Substitutions in a minibinder against an EAL domain protein

The target is an EAL domain-containing protein from Actinomycetes, and the sequence used here may be just one domain of it. Its site combines an exposed strand edge with a largely hydrophobic surface on the neighboring helices, bordered by charged residues.

Target sequence: MTDRERARDILTQLRETGIRIAVDDFGTGYSSLAYLRDLPIDELKLDRSFIFPMADDARAAALVSSIIDLAHSLGMSAVAEGVEDAVAYDELVRYGCEQAQGFHLSRPLPVAELDAWLVRRRAAVATG

Starting minibinder, 66 residues: PPPSFGSVRIDVRPDGDRMTFTVSGPLDAASVRGVRLAVRFIKENLPVEASMAIEDGRVYVRLRIR

Here is the predicted structure of the unmutated complex.
């Protein structure tokens, strides 16, 4: 039995106790799709390298949309990291992304709660 | 599996040719117990190296497959 097969069995048992399982840094490492195929994943976390360019690059935004659609088709929720921009926020709302995390936040928030944080951040930038 | 966990999460990430688990939760007694039990279960079933940190009111245990 491989370490991956053993990990799948372990994570399945832990998930049955109510623990949520996430794939972190999706799309930045090797074998990310194999993790989705092989492991009992509840949540897909999109790295900031996918999120940063989406406000200014239609191809980047389309890629993010496609990854969120993939997560949803597999019964997963999506978390976007590095959301600092109202345009990115609006696009993520449109795509149905469930949670988002900014640079200055230690935890993901429901996307609706991130709106209040972005309002405060825009106010802070205007003064500086 | 243990009868009760607090608020416990497991994040899985690739780390070169290896797989890393991060088991985490807030510092309340139930969550710390849940983290400890989850870590023990993983260690009993996989050859992992472990390290621990406490940040922002949460415990993190990183488990890397050897």
């Amino acid at each position: 039995m491989t370490d991956r097969e053993r990990a799948r069995d372990i994570l399945t048992q832990l998930r049955e106790t109510g623990i949520r399982i996430a794939v972190d840094d999706f799309g930045t490492g090797y074998s990310s799709l194999a993790y989705l195929r092989d492991l009992p994943i509840d949540e897909l976390k999109l790295d900031r390298s996918f999120i940063f360019p989406m406000a200014d690059d239609a191809r980047a935004a389309a890629l993010v949309s496609s990854i969120i659609d993939l997560a949803h088709s597999l019964g997963m929720s999506a978390v976007a990291e590095g959301v600092e921009d109202a345009v990115a926020y609006d696009e993520l709302v449109r795509y149905g992304c469930e949670q988002a995390q900014g640079f200055h936040l230690s935890r993901p928030l429901p996307v609706a709660e991130l709106d209040a944080w972005l309002v405060r951040r825009r106010a802070a930038v205007a003064t500086g | 599996p243990p009868p009760s966990f607090g608020s416990v999460r497991i994040d899985v990430r690739p780390d070169g040719d290896r797989m890393t688990f991060t088991v985490s939760g807030p510092l309340d007694a139930a969550s710390v117990r849940g983290v400890r039990l989850a870590v023990r279960f993983i260690k009993e079933n996989l050859p992992v190296e472990a390290s621990m940190a406490i940040e922002d009111g949460r415990v993190y245990v990183r488990l890397r497959i050897r």

All structures and binding effects here are computed rather than measured, and could be mistaken.

The binder's first strand pairs with the target's, its I10 and V12 making backbone hydrogen bonds to target R20, A22 and D24. Its second strand, its helix and the loop after that helix lie against the target's N-terminal helix. Each trial modifies the current lead, initially the starting design, and is judged against it.

Trial 1 combines F21->D and L46->F. Binder F21, on the second strand, rests on target A7 and L11, while the loop residue L46 meets target R6 and I10. Predicted engagement of the target wanes sharply. No reliable pose emerges. Burying a carboxylate in place of a phenyl ring is a plausible cause, though this trial cannot separate the two substitutions.

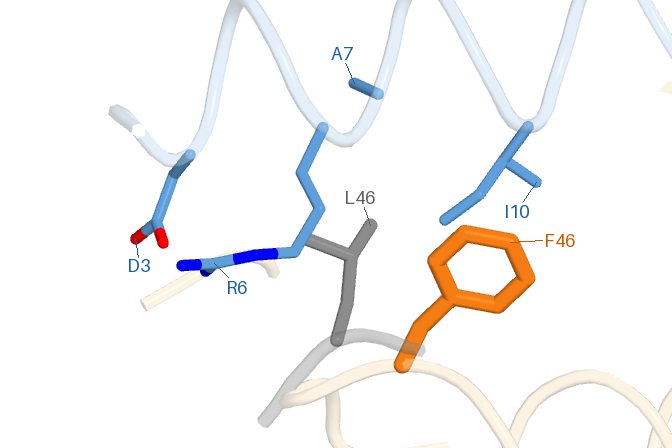
L46->F, laid onto the earlier pose, with the old side chain gray, the new one orange and target D3, R6, A7 and I10 blue. In every panel, a dashed line is a polar contact in that particular model; some don't hold up in repeat predictions, and the text doesn't count them.

Trial 2 makes V12->D in the paired strand, where the valine contacts target L11 and Y35. This likely makes a much looser binder, and the model cannot place it with confidence. Aspartate is a poor strand former and costly to strip of water, so it probably upsets both the pairing and the packing.

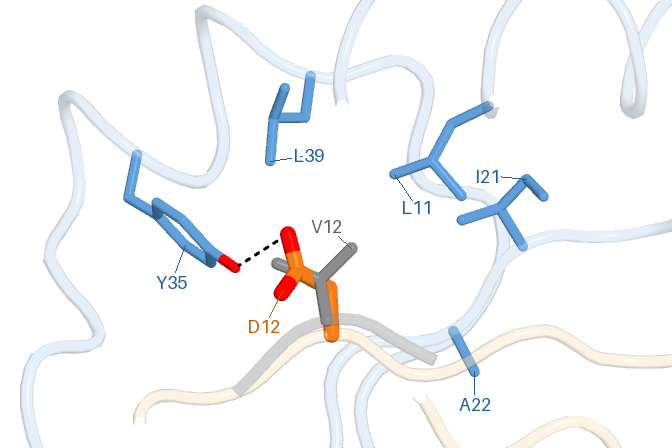
V12->D beside target L11, I21, A22, Y35 and L39.

Trial 3 tries I65->V on the fourth strand, where the isoleucine leans on target D3. Computed binding is essentially unaltered, and the substitution is not kept. Valine only grazes D3, which suggests that this peripheral contact contributes little.

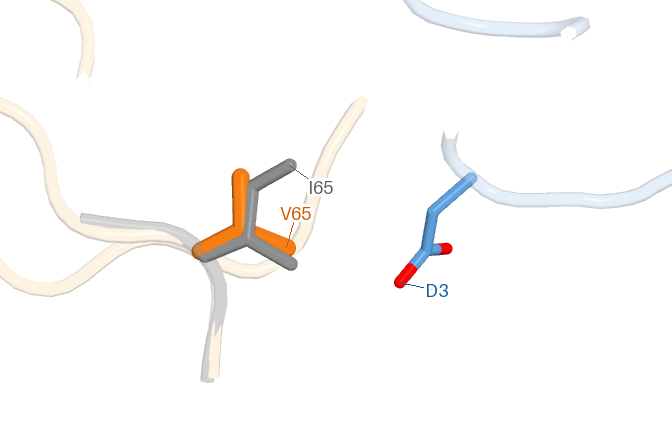
I65->V beside target D3.

Trial 4 puts N45->D in the binder's helix, at a residue lying against target I10. With it applied, binding is expected to stay about the same, and the current lead stands. Aspartate keeps that contact, presumably because it has nearly the same shape and its charge can remain solvated.

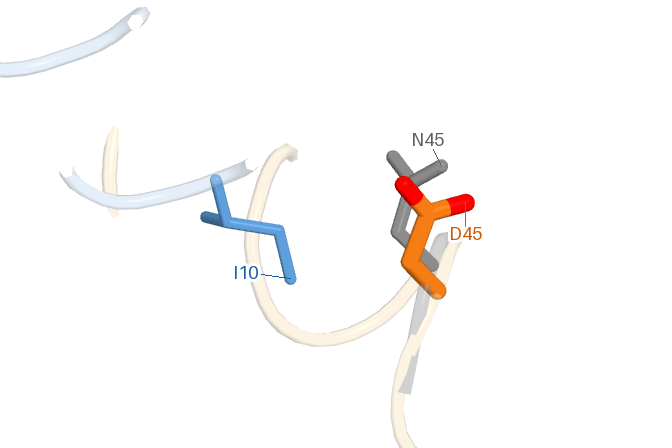
N45->D beside target I10.

Trial 5 makes A38->Y in the same helix, where alanine just brushes target L14 and I19. Against the target, the variant is predicted to perform far worse than the current lead. It has no dependable pose. My reading is that the alanine faces a narrow gap with no room for a tyrosine ring.

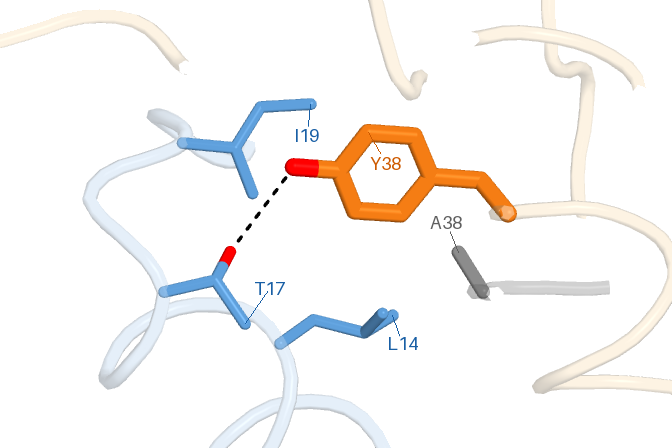
A38->Y near target L14, T17 and I19.

Trial 6 is D11->N on the first strand. The aspartate forms a salt bridge with target K45 but also sits near the negative charge of target D24. In summary, the prediction is a neutral change, and it is not carried forward. Asparagine makes only glancing contact with target A22, D24 and K45, and removing an attraction along with a repulsion may roughly cancel out.

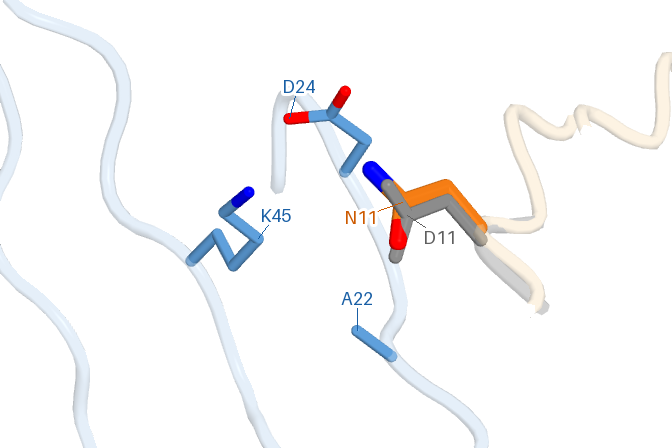
D11->N near target A22, D24 and K45.

Trial 7 pairs I10->L with R13->A. Binder I10 nestles among target L11, L14, I19 and I21, and binder R13 makes a salt bridge with target D25. Modelled engagement of the target wanes. Leucine preserves the backbone bonds but loses target L14 and I19, while alanine gives up the salt bridge and touches target D24. Binder F5, M19 and F21 also shed contacts. A poorer fit at position 10, the missing arginine or both could be responsible.

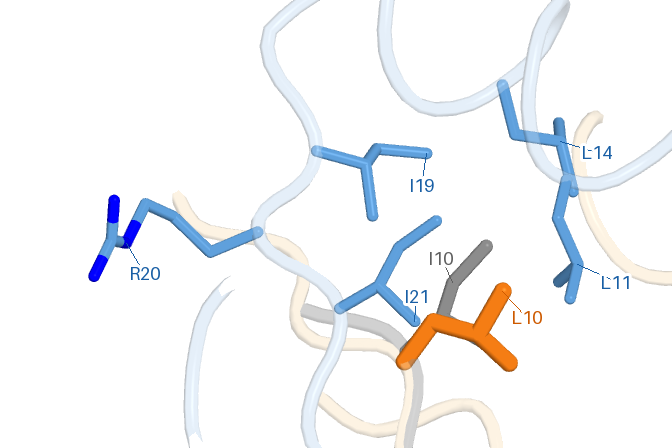
I10->L among target L11, L14, I19, R20 and I21.

Trial 8 combines I10->M, in that same hydrophobic cluster, with M19->D on the second strand, where methionine contacts target R4, A7 and Y35. The pair is predicted to make a looser binder. The new M10 holds target L11 and L14 but not I19 or I21. Binder D19 keeps target Y35, loses A7 and forms a salt bridge with R4. Binder G16 also gains a backbone hydrogen bond to target R4, and binder P14 reaches target V23. These gains apparently do not repay the lost packing.

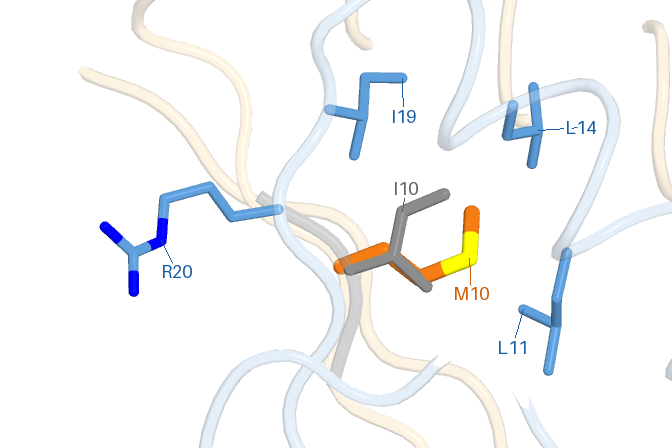
I10->M near target L11, L14, I19 and R20, with the old binder laid onto the new pose.

Trial 9 makes V8->D and V12->Y, replacing first-strand valines that touch target I19 and target L11 and Y35, respectively. Computed binding is far weaker, with no trustworthy pose. A charge against a hydrophobic residue and an oversized ring in a snug position are both plausible causes.

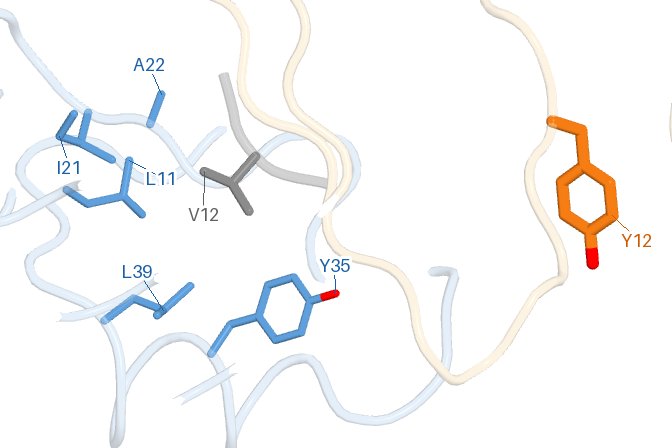
V12->Y, laid onto the earlier pose, with target L11, I21, A22, Y35 and L39.

Trial 10 tries V8->F and F21->L, where the valine meets target I19 and the phenylalanine covers target A7 and L11. With both applied, predicted binding is reduced. F8 still contacts target I19, but L21 has no lasting contact, and binder F5 comes away from target T17 and I19. Leucine may lack the reach needed at 21, and the new ring may displace F5.

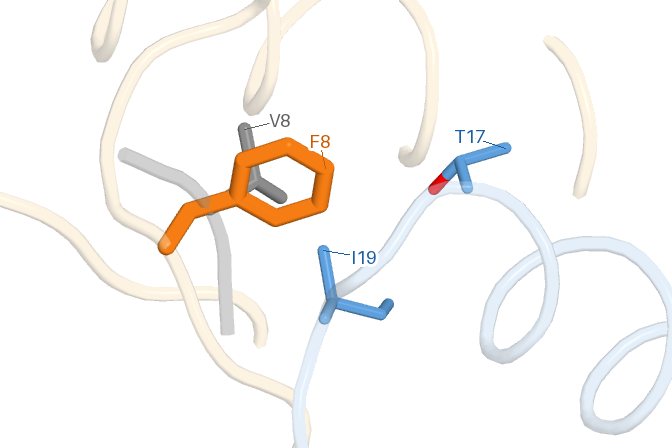
V8->F beside target T17 and I19.

Trial 11 combines I10->K, in the cluster around target L11 and I21, with D11->I, at the partner of target K45. The variant is expected to perform far worse than the current lead. No convincing complex is found. I suspect the lysine, which would carry a charge into a nonpolar pocket, although it is not tested alone.

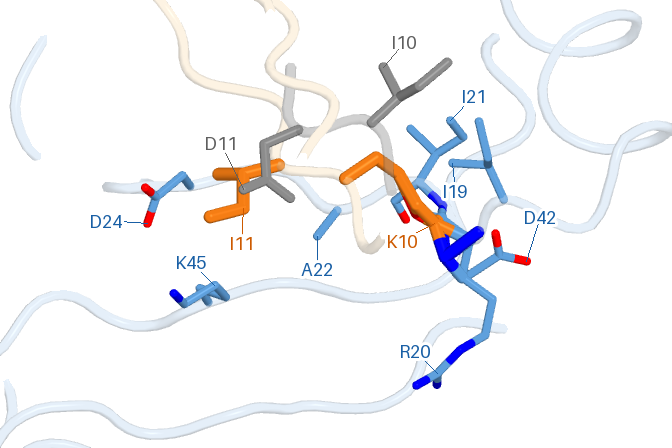
I10->K and D11->I with target I19, R20, I21, A22, D24 and K45.

Trial 12 makes D11->W, again replacing the aspartate that lies near target D24 and K45. The computed verdict is a neutral change, so the aspartate stays. Tryptophan lies across target A22, D24 and K45, and binder A38 settles against target L14. The added packing may offset the lost salt bridge, and the position seems open enough to accept very different side chains.

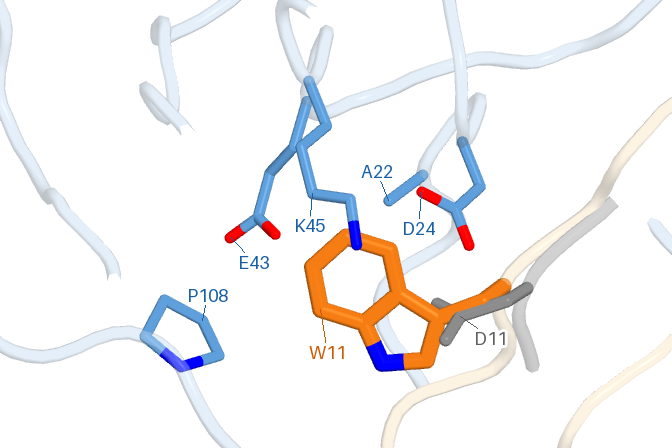
D11->W with target A22, D24, E43, K45 and P108.

Trial 13 makes L46->F alone, at the loop leucine touching target R6 and I10. Predicted engagement of the target intensifies greatly, and this variant becomes the current lead. The ring spans target D3, R6, A7 and I10. Binder V8 gains a backbone hydrogen bond with target R20, and binder V12 reaches target V23 and L39, while binder F5, I42 and I65 lose their contacts with target I19, L14 and D3, respectively. The broader side chain probably covers the helix face more fully and helps seat the paired strand. This also points to F21->D as the damaging substitution in trial 1.

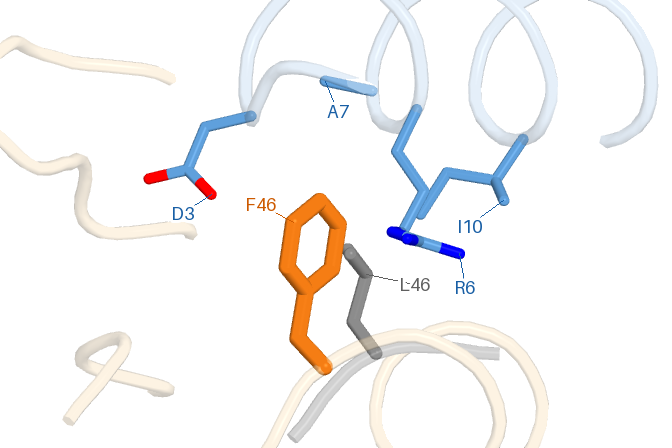
L46->F against target D3, R6, A7 and I10.

Trial 14 introduces I10->E and P14->V. The isoleucine occupies the cluster of target L11, L14, I19 and I21, and the proline rests on target Y35. Together they are predicted to make a much looser binder, for which no pose is reliable. As with lysine, burying a charge at position 10 is the likely problem, though losing the proline may contribute.

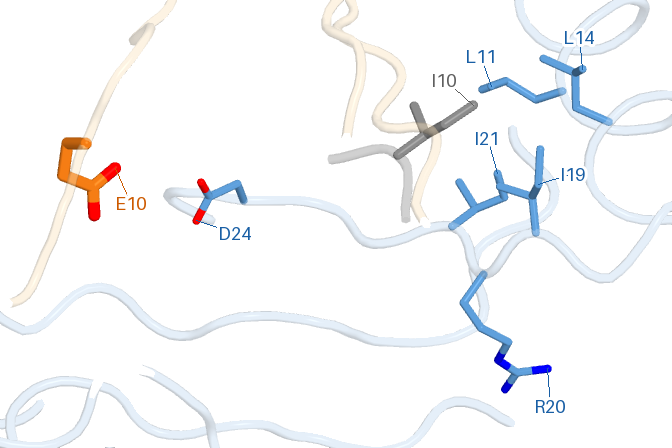
I10->E, laid onto the earlier pose, with target L11, L14, I19, R20, I21 and D24.

Trial 15 combines S4->N in the binder's N-terminal loop with A50->S on its third strand. Neither original residue makes sustained contact with the target. Computed binding is tighter, and both substitutions join F46 in the current lead. The new residues make no sustained contact either, so the contacts do not explain the gain, and neither substitution can be credited alone.

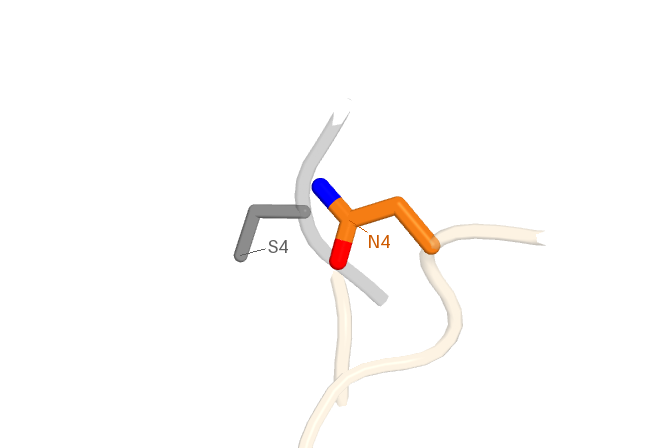
S4->N, with the old binder laid onto the new pose and no target residue near enough to draw.

Trial 16 makes R13->V and P14->H. In the current lead, the arginine lies against target D24 and the proline against target Y35. With both applied, binding is expected to be greatly reduced. Histidine retains Y35, but valine only skims target D24 and D25. Binder V12 loses target L39, and target D3 loses both its salt bridge with binder R18 and its contact with binder M19. Altering this end of the strand may shift the adjoining turn and second strand.

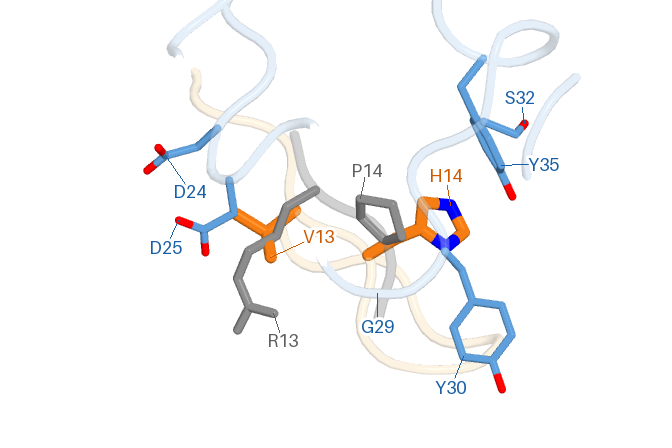
R13->V and P14->H with target D24, D25, Y30, S32 and Y35.

Trial 17 pairs R13->N, at the same contact with target D24, with M19->F, where methionine now touches target D3, R4, A7 and Y35. The variant is predicted to perform worse than the current lead. Asparagine hardly reaches target D24 and D25. Phenylalanine keeps the methionine's partners and adds target L39, but binder V12 loses target Y35 and L39, and binder F21 loses target A7. The ring may crowd its neighbors, though the loss of arginine could matter as much.

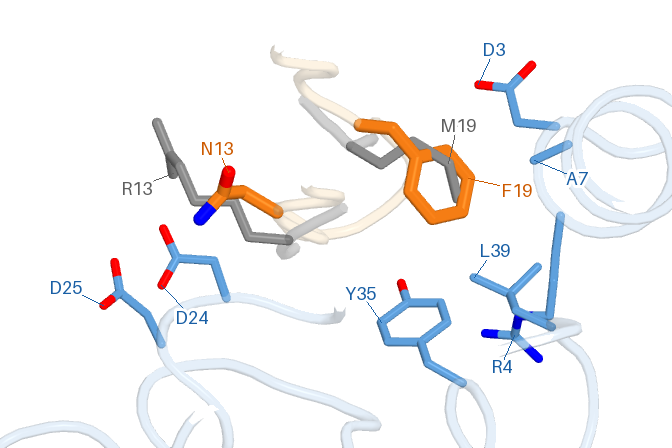
R13->N and M19->F with target D3, R4, A7, D24, D25, Y35 and L39.

The best design overall is that of trial 15, carrying S4->N, L46->F and A50->S. It is predicted to bind far better than the start, with a confidently modelled interface.

Final sequence: PPPNFGSVRIDVRPDGDRMTFTVSGPLDAASVRGVRLAVRFIKENFPVESSMAIEDGRVYVRLRIR

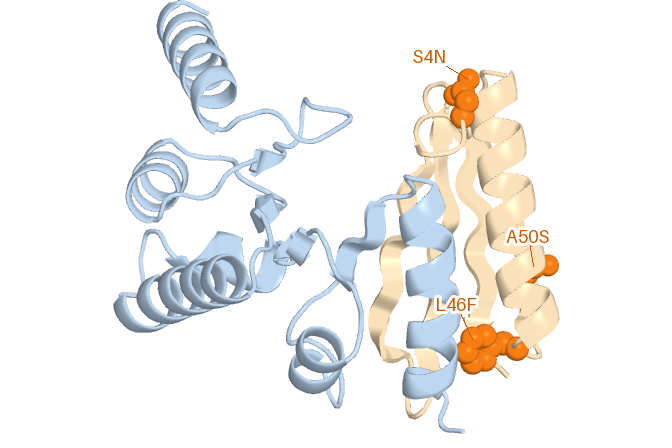
The final complex, with the target pale blue, the binder pale orange and the side chains of S4->N, L46->F and A50->S as orange spheres.

The predictions favor a binder that pairs with the target's strand through the backbone of positions 8, 10 and 12, each bearing a branched hydrophobic side chain. Isoleucine at binder 10 covers its pocket more fully than leucine or methionine, and valine suits 8 and 12. Against the target's N-terminal helix they favor phenylalanine at 46, the clearest single gain, alongside binder F21 and the flexible M19. Binder R13 and P14 seem worth keeping, though they are only changed in combination, and N4 with S50 is favored for reasons the contacts leave open.

Binder positions 11, 45 and 65 tolerate the substitutions tried singly, without predicted benefit. The predictions argue against charge at binder 8, 10, 12, 19 or 21, a large ring at 38 and probably at 12, and a smaller side chain at 21. Those warnings are firmest for aspartate at 12 or 21 and tyrosine at 38, while the rest are inferred from paired substitutions.